The target, a BACON domain-containing protein from Bacteroidota: MIKRIKKNKLNMTVFLFILSLFASCGPSDNFGYPSKIVFGREGGTRICSGTSSCYVVEITNYNGDGKTSQALTLDSLEVTYDWLTIKSKRPNRMQLEMTAAPNHTGKRRTLYVHGMVNNDAAEIKVVQY

The starting design, a 63-residue minibinder: QPRKPSWSTLWREAMRAVRELNGGMSEEENEAYRRAFARMGRRELRKELRRLQRELARARRAS

Co-folded model of the target and the binder:
């Protein structure tokens, strides 16, 4: 494991404070992705586009349960969790193909999608009636 | 608020922790850590994050 630890000084305290401020000011445009996508009861497939490529995609529920993508090839990603499937493939990892299964539960349901970009993530709330 | 942190939450916290411990990182270092953490499952990543947080706490006490 690569381990590079600087000797801690007063600079470390100031650095940590500055980092906490930047952490609260994450990307304002969600890397170009919509913050919410809605599917009707019948489900279907929609293309969700941003301005940055995702190299890992995660689907979770409200409790933090979920799945992360596995690469089907060097240039494709796919993940299925519960009622939602997400695919992303060459040549444009800035597009997430989202497929929702029909909703037979009689209740509105929600999953959360995170697309990893650099050291951060786009967050997309996916709601289905 | 989620009952437990998701993989992506743990991953972002781990990346933040290593950047803090190293006082910044080159792009090569960032990519190496991204790949290393991305290979870990949620449980393994949570354990690694706890280790990093203990190192951060230790480093702060030494400053």
């Amino acid at each position: 494991m690569i381990k590079r630890i600087k000797k801690n000084k007063l600079n470390m305290t100031v650095f940590l404070f500055i980092l906490s401020l930047f952490a609260s000011c994450g990307p304002s445009d969600n890397f170009g992705y919509p913050s919410k996508i809605v599917f009707g009861r019948e489900g279907g497939t929609r293309i969700c586009s941003g301005t940055s490529s995702c190299y890992v995609v995660e689907i979770t529920n409200y409790n933090g349960d979920g799945k992360t993508s596995q690469a089907l090839t060097l240039d494709s990603l796919e993940v299925t969790y519960d009622w939602l499937t997400i695919k992303s493939k060459r040549p444009n990892r800035m597009q997430l193909e989202m497929t929702a299964a029909p909703n037979h539960t009689g209740k509105r349901r929600t999953l959360y999608v995170h697309g990893m970009v650099n050291n951060d993530a786009a967050e997309i709330k996916v709601v289905q009636y | 608020q989620p009952r437990k942190p998701s993989w992506s939450t743990l991953w972002r916290e781990a990346m933040r922790a290593v950047r803090e411990l190293n006082g910044g990182m080159s792009e090569e270092e960032n990519e190496a850590y991204r790949r290393a953490f991305a290979r870990m499952g949620r449980r393994e990543l949570r354990k690694e994050l706890r280790r990093l947080q203990r190192e951060l706490a230790r480093a702060r006490r030494a400053s």

The site is a patch of the target's strands (Y55, V56, E58, T60, G64, D65, T68, H114, M116, D120, A121) and loops (Y62, N63, R90, N118, N119). The binder meets it with its N-terminal loop and the first two of its three helices. Every structure and outcome here is computed, and none is measured in an assay. Each trial modifies the incumbent, the best design so far, which at first is the starting design.

## Trial 1: R3S and E20Q

It seems from the prediction that the R3S, E20Q variant binds much less strongly than the incumbent. R3, in the binder's N-terminal loop, only grazes target Y62 and N63, and E20 in helix 1 has no lasting contact. Both charges go and the variant cannot be placed reliably, a loss those meagre contacts do not explain.

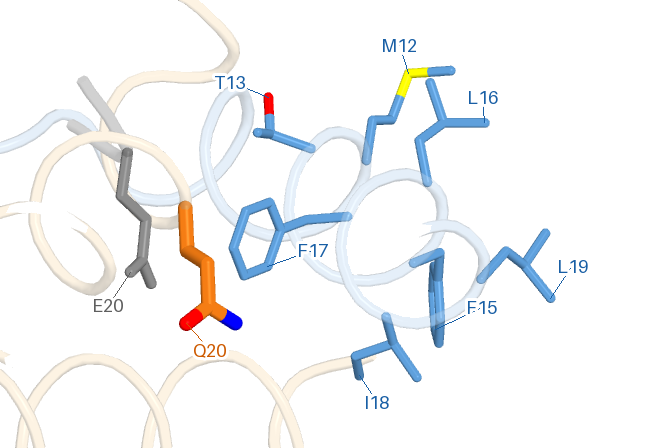
E20Q near target M12, T13, F15 and L16, with the old side chain gray, the new one orange and target residues blue, as in all close-ups. Throughout, dashed lines are the polar contacts of just the one model drawn; some don't hold up in repeat predictions, and the text doesn't count them.

## Trial 2: S8P, R19M, E29R and R34E

Put simply, S8P, R19M, E29R and R34E make the binder stick far less tightly in the model, with no dependable pose. Binder S8 hydrogen-bonds to target E58, through its backbone too, and packs against H114 and M116. Proline has no amide hydrogen to donate and may distort helix 1. R34E also reverses the charge of a helix 2 contact with target Y55, N118 and N119. These are likelier culprits than the peripheral R19M and E29R.

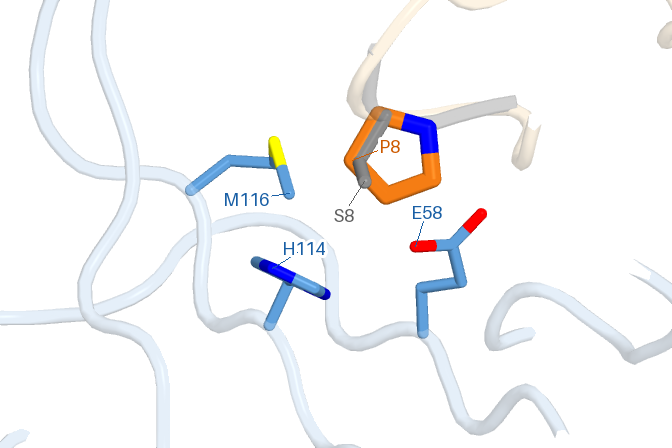
S8P overlaid on the earlier pose, with target E58, H114 and M116.

## Trial 3: R19Y and N22S

For R19Y with N22S, the computed verdict is strongly detrimental. Both sit late in helix 1, where R19 brushes target N119 and N22 brushes target R4 and I5. No clear binding mode emerges, and such light contacts offer little explanation.

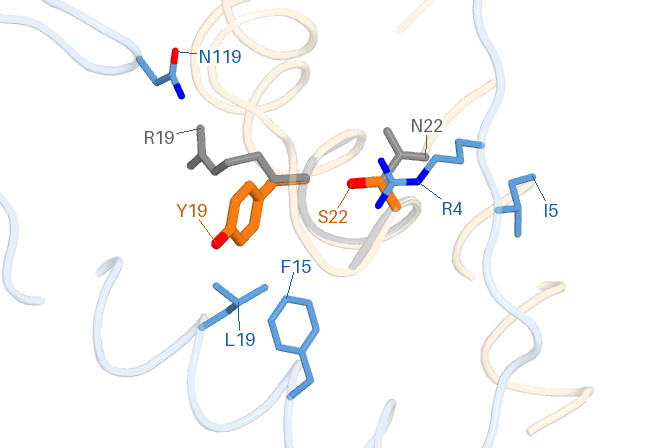
R19Y and N22S overlaid on the earlier pose, with target R4, I5 and N119.

## Trial 4: Q1G and R60N

In the Q1G, R60N variant, predicted recognition of the target is much poorer than in the incumbent, and the pose is uncertain. Binder Q1 makes a backbone hydrogen bond to target Y62, while binder R60 in helix 3 has no steady partner. Glycine could keep that bond, so the cause is unclear, though it might loosen the terminus.

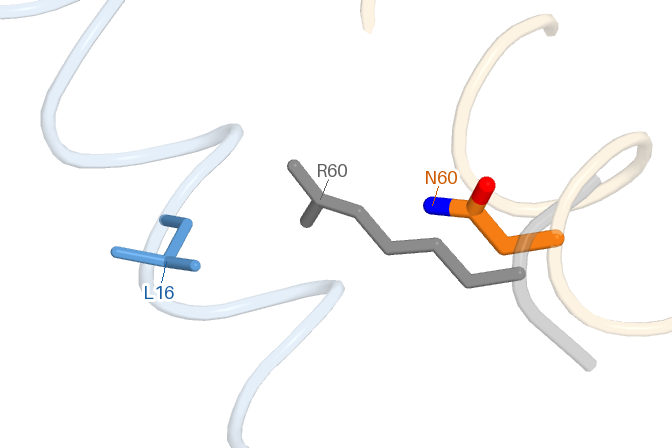
R60N with target L16.

## Trial 5: K4V and N22Y

Next comes K4V with N22Y, and the result is predicted to be a far looser binder, with no settled pose. K4 ties the binder's loop to the target through a backbone-to-backbone hydrogen bond with N63, packing on G64 and D65, and a salt bridge to D65. Short, neutral valine cannot form that bridge. This may be the main cost, although N22Y also adds bulk at the interface's edge.

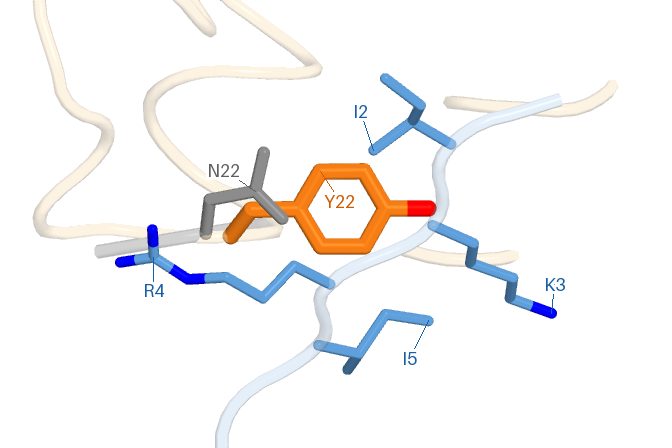
N22Y overlaid on the earlier pose, with target I2, K3, R4 and I5.

## Trial 6: K4Y and S63M

The K4Y, S63M variant appears, in the model, to bind less strongly than the incumbent. The pose shifts and Y4 only skims target N63 and G64, losing the lysine's backbone bond and salt bridge. At the binder's C-terminus, previously free, M63 grazes target K6 and T13. Binder R42 now pairs with target D65, which suggests that this aspartate favors a cation, but the new bridge does not rescue the design.

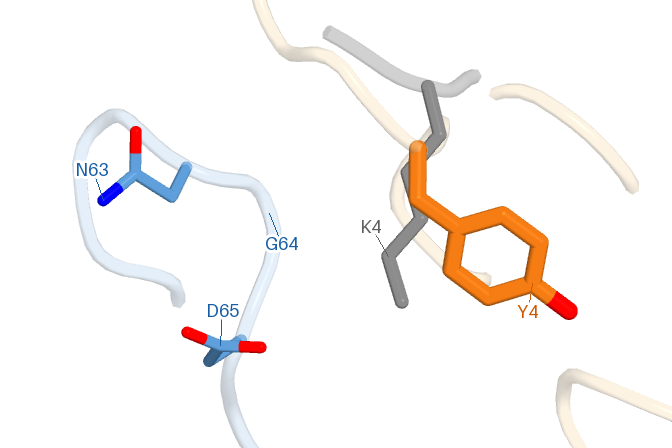
K4Y with target N63, G64 and D65.

## Trial 7: L21I, R34E, E55I and A62Q

Together, L21I, R34E, E55I and A62Q are predicted to loosen the binder's grip greatly, leaving no reliable pose. Binder L21 scarcely reaches target R4, and binder E55 and A62 in helix 3 have no steady contacts. That makes R34E the natural suspect. Arginine lies against target Y55 and N118 and hydrogen-bonds to N119 and the N118 backbone, whereas a carboxylate cannot donate such bonds.

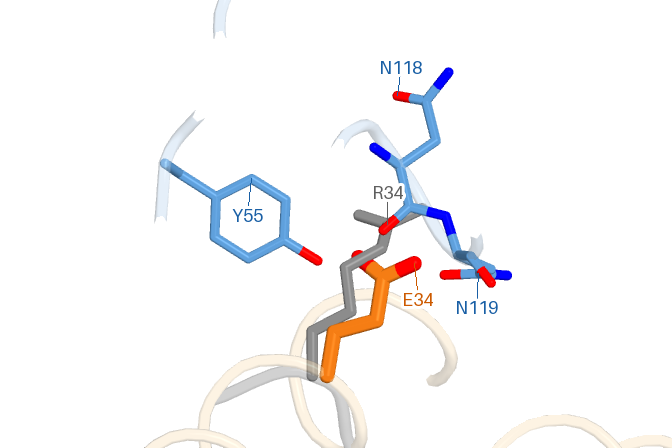
R34E overlaid on the earlier pose, with target Y55, N118 and N119.

## Trial 8: R12Y and E20K

The prediction for R12Y with E20K is sharply unfavorable, and the binder's placement is unresolved. From helix 1, R12 packs against target D120 and A121 and forms a salt bridge with D120. Tyrosine keeps the bulk but not the charge, a plausible cost beside an aspartate. The charge reversal at binder position 20, away from any steady contact, may contribute too.

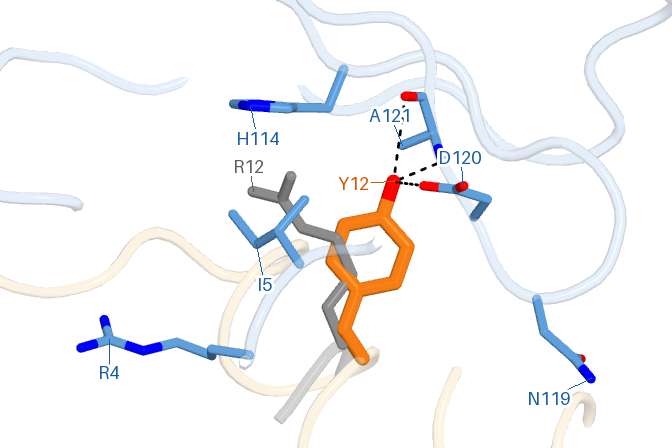
R12Y with target H114, N119, D120 and A121.

## Trial 9: R3E and M40W

With R3E and M40W, modelled recognition falls far below the incumbent's, and no trustworthy pose remains. Binder R3 lightly touches target Y62 and N63, and M40, in the loop after helix 2, has no stable contact. An acid near target D65 or a large ring in that loop could be unwelcome, but the contacts do not settle it.

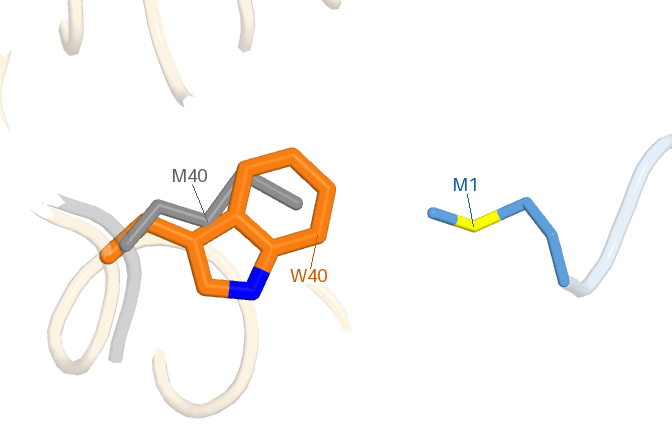
M40W overlaid on the earlier pose, with target M1.

## Trial 10: R16Y and E20D

The pair evaluated here is R16Y and E20D, and it gives a looser predicted binder. Neither helix 1 position had a steady contact; now Y16 grazes target D120 and D20 stays free. In the shifted pose, binder R3 packs on target Y62, W11 packs on D120 and R12 bridges to E123, while Q1 loses its bond to Y62. Added contacts alone evidently do not ensure a better prediction.

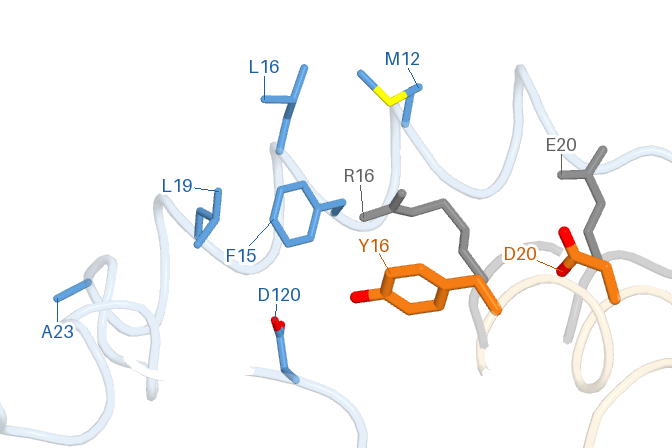
R16Y and E20D with target F15, L16, L19 and D120.

## Trial 11: Q1M and R16Y

It seems that the Q1M, R16Y variant has weaker predicted binding than the incumbent. Its pose is too uncertain to tell whether M1 keeps the backbone bond to target Y62. R16Y is shared with the previous trial, so trading an arginine for a ring on helix 1 may be costly even without a steady contact, but it is never tested alone.

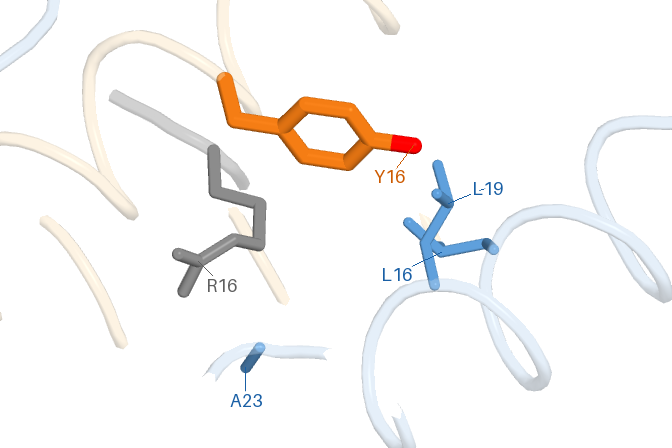
R16Y with target L16, L19 and A23.

## Trial 12: S8H, R12V, E20Y and R34N

Put simply, S8H, R12V, E20Y and R34N are expected to make the binder stick much less tightly. Apart from position 20, all are interface residues. Histidine may crowd the space beside target E58, H114 and M116, valine cannot pair with D120, and asparagine lacks arginine's reach toward Y55, N118 and N119. With no credible pose, the blame cannot be divided.

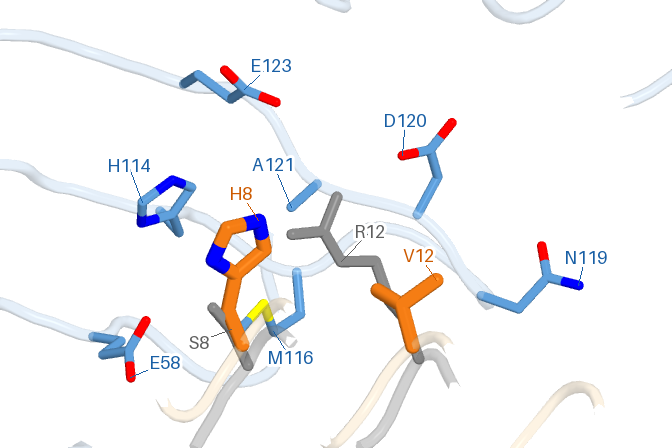
S8H and R12V with target E58, H114, M116, D120 and A121.

## Trial 13: W7F and R42K

For W7F with R42K, the computed verdict is strongly beneficial, and both substitutions pass into the new incumbent. In helix 1, F7 keeps the tryptophan's packing on target V56, T68 and M116 and its backbone bond to E58, and adds packing on E58. K42 in helix 3 just brushes target G64, as the arginine did.

The pose shifts, and binder W11 leaves target N119, packs on D120 and hydrogen-bonds to the backbones of N118 and D120. The smaller ring may let helix 1 seat better, though K42 could share the credit. The gain comes despite losing the bond from binder Q1 to target Y62 and the side-chain bond from S8 to E58.

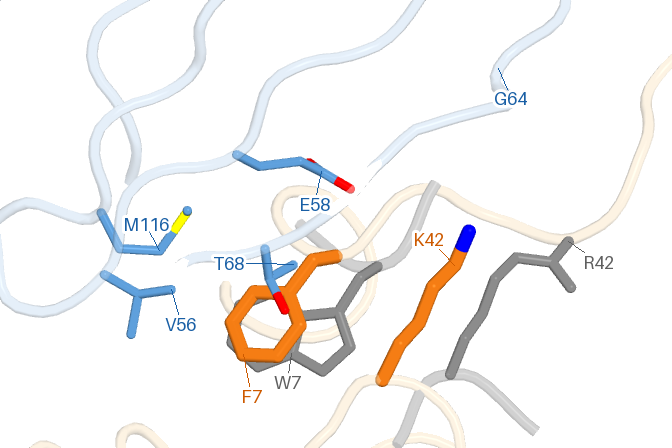
W7F and R42K with target V56, E58, G64, T68 and M116.

## Trial 14: E20D, N22D, R34H and R60Y

In the E20D, N22D, R34H, R60Y variant, predicted recognition is far poorer than in the new incumbent. Yet H34 retains the arginine's packing and hydrogen bonds at target Y55, N118 and N119, the other three positions stay out of steady contact, and binder W11 gains packing on target V56 as the pose moves. The contacts do not explain the drop. Lost positive charge, or two helix-weakening aspartates, might.

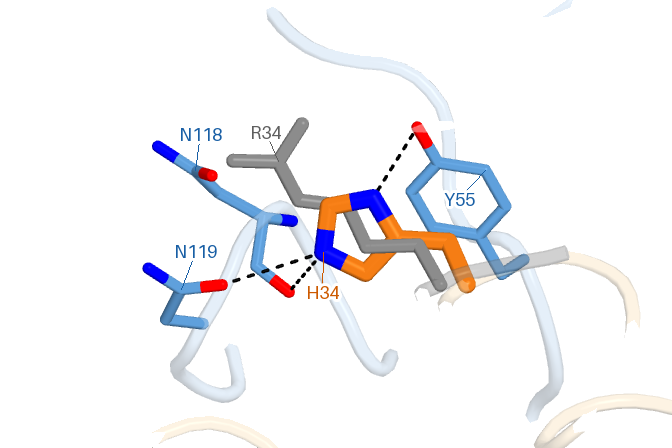
R34H with target Y55, N118 and N119.

## Trial 15: R3P and S6T

Now R3P and S6T are evaluated, and the result is a tighter predicted binder that becomes the incumbent. Both lie in the N-terminal loop. P3 packs on target N63 as R3 did, while T6 packs on target T60 in the adjusted pose, where serine only grazed E58. Threonine's methyl adds surface, and proline may stiffen the loop beside K4 in a way that serine and glutamate could not. Their shares are not separated.

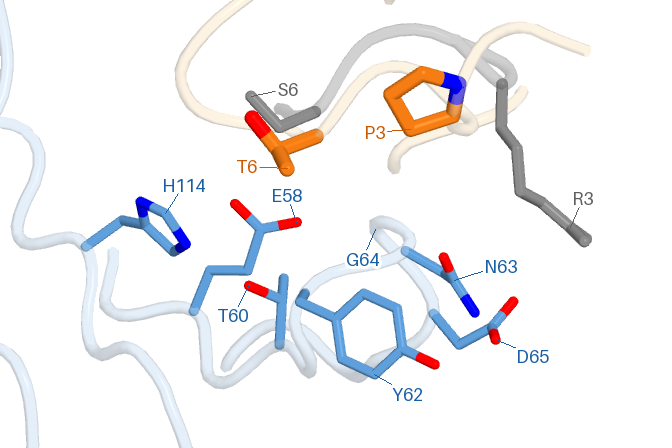
R3P and S6T with target E58, T60 and N63.

## Trial 16: F7W and E31L

The F7W, E31L variant looks much weaker than the incumbent in the prediction. Leucine in helix 2 loses E31's hydrogen bond and packing with target Y55, and W7 no longer packs on target E58. As the pose shifts, binder W11 loses its bonds to the N118 and D120 backbones, and R12 its bond to the A121 backbone. Gains from binder T6 to target G64, and from S8 to E58 and M116, do not compensate. This partly reverses trial 13, supporting phenylalanine at position 7, although E31L confounds the comparison.

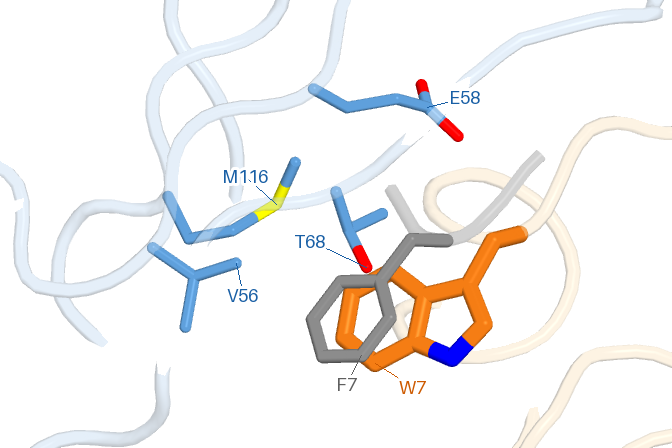
F7W with target V56, E58, T68 and M116.

## Trial 17: S8A, R19E, G24P and R58E

In short, S8A, R19E, G24P and R58E make the binder stick more tightly in the model, and all four are carried forward. A8 gives up serine's hydrogen bond to target H114 but keeps its packing there and the backbone bond to target E58. Small size and helix compatibility may matter more than the hydroxyl, which fits the proline and histidine results.

Binder E19 grazes target N119, P24 in the loop and E58 in helix 3 make no steady contact, and T6 leaves target T60 as the pose shifts. The contacts alone do not account for the gain.

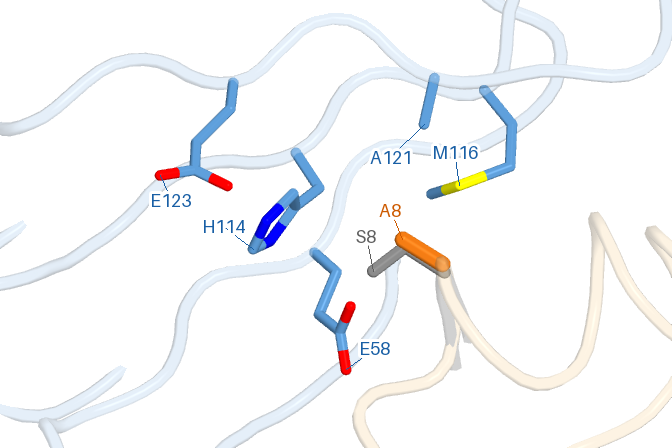
S8A with target E58, H114 and M116.

## Trial 18: F7R and R34Q

For F7R with R34Q, the modelled effect is severely detrimental, and no convincing pose survives. Arginine puts a flexible, charged side chain where the ring packed on target V56, T68 and M116, and the nearby E58 apparently does not offset that. Glutamine shortens and neutralizes the contact with target Y55, N118 and N119. Either could account for the loss.

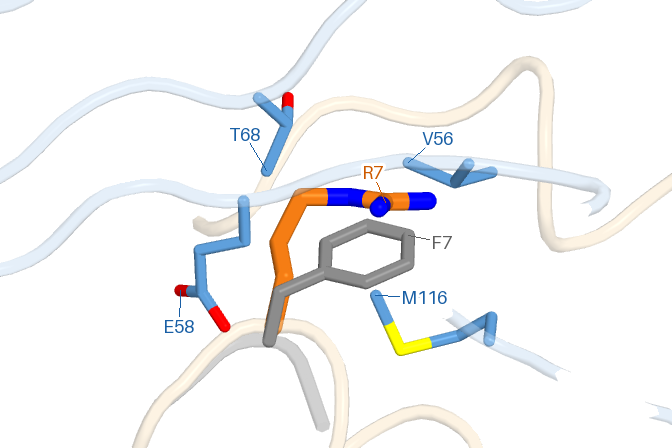
F7R overlaid on the earlier pose, with target V56, E58, T68 and M116.

## What the target wants

The best design comes from trial 17 and carries R3P, S6T, W7F, S8A, R19E, G24P, R42K and R58E. It is predicted to bind far better than the start, with a confidently modelled interface.

Its sequence: QPPKPTFATLWREAMRAVEELNGPMSEEENEAYRRAFARMGKRELRKELRRLQRELAEARRAS

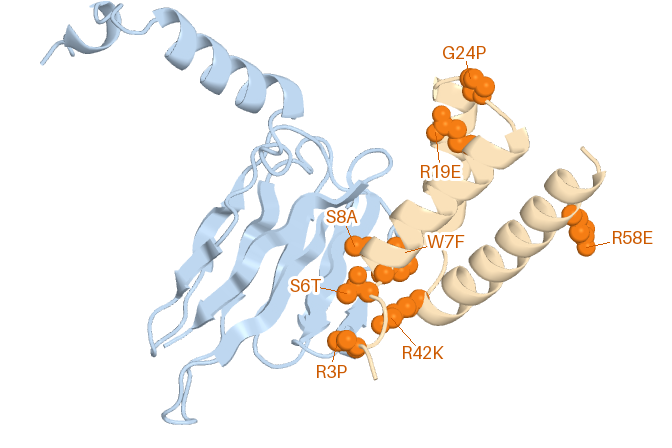
The final complex, with the target pale blue, the binder pale orange and side chains that differ from the start as orange spheres.

The predictions favor an interface centred on helix 1. Binder position 7 suits a compact aromatic ring against target V56, E58, T68 and M116, and position 8 a small residue beside H114, with both backbones bonding to E58. W11, never substituted, packs on target Y55, M116 and D120 and bonds to the N118 and D120 backbones, while M15 rests on N119.

Around this core, they favor positive side chains for the target's aspartates, K4 for D65 and R12 for D120, with P3 against target N63 and K42 bonding to the G64 backbone. Helix 2 supplies polar partners: N30 for target N119, E31 for Y55, and R34 for Y55, N118 and N119. Binder R35 sits near the like-charged target R90, an untested liability.

The predictions argue against neutralizing K4 or R12, putting tryptophan or arginine at position 7, putting proline or bulk at 8, making 31 hydrophobic, or replacing R34. Every variant that changes binder E20 also fares worse, for no visible reason. Since all these substitutions come in combinations, each preference remains an inference.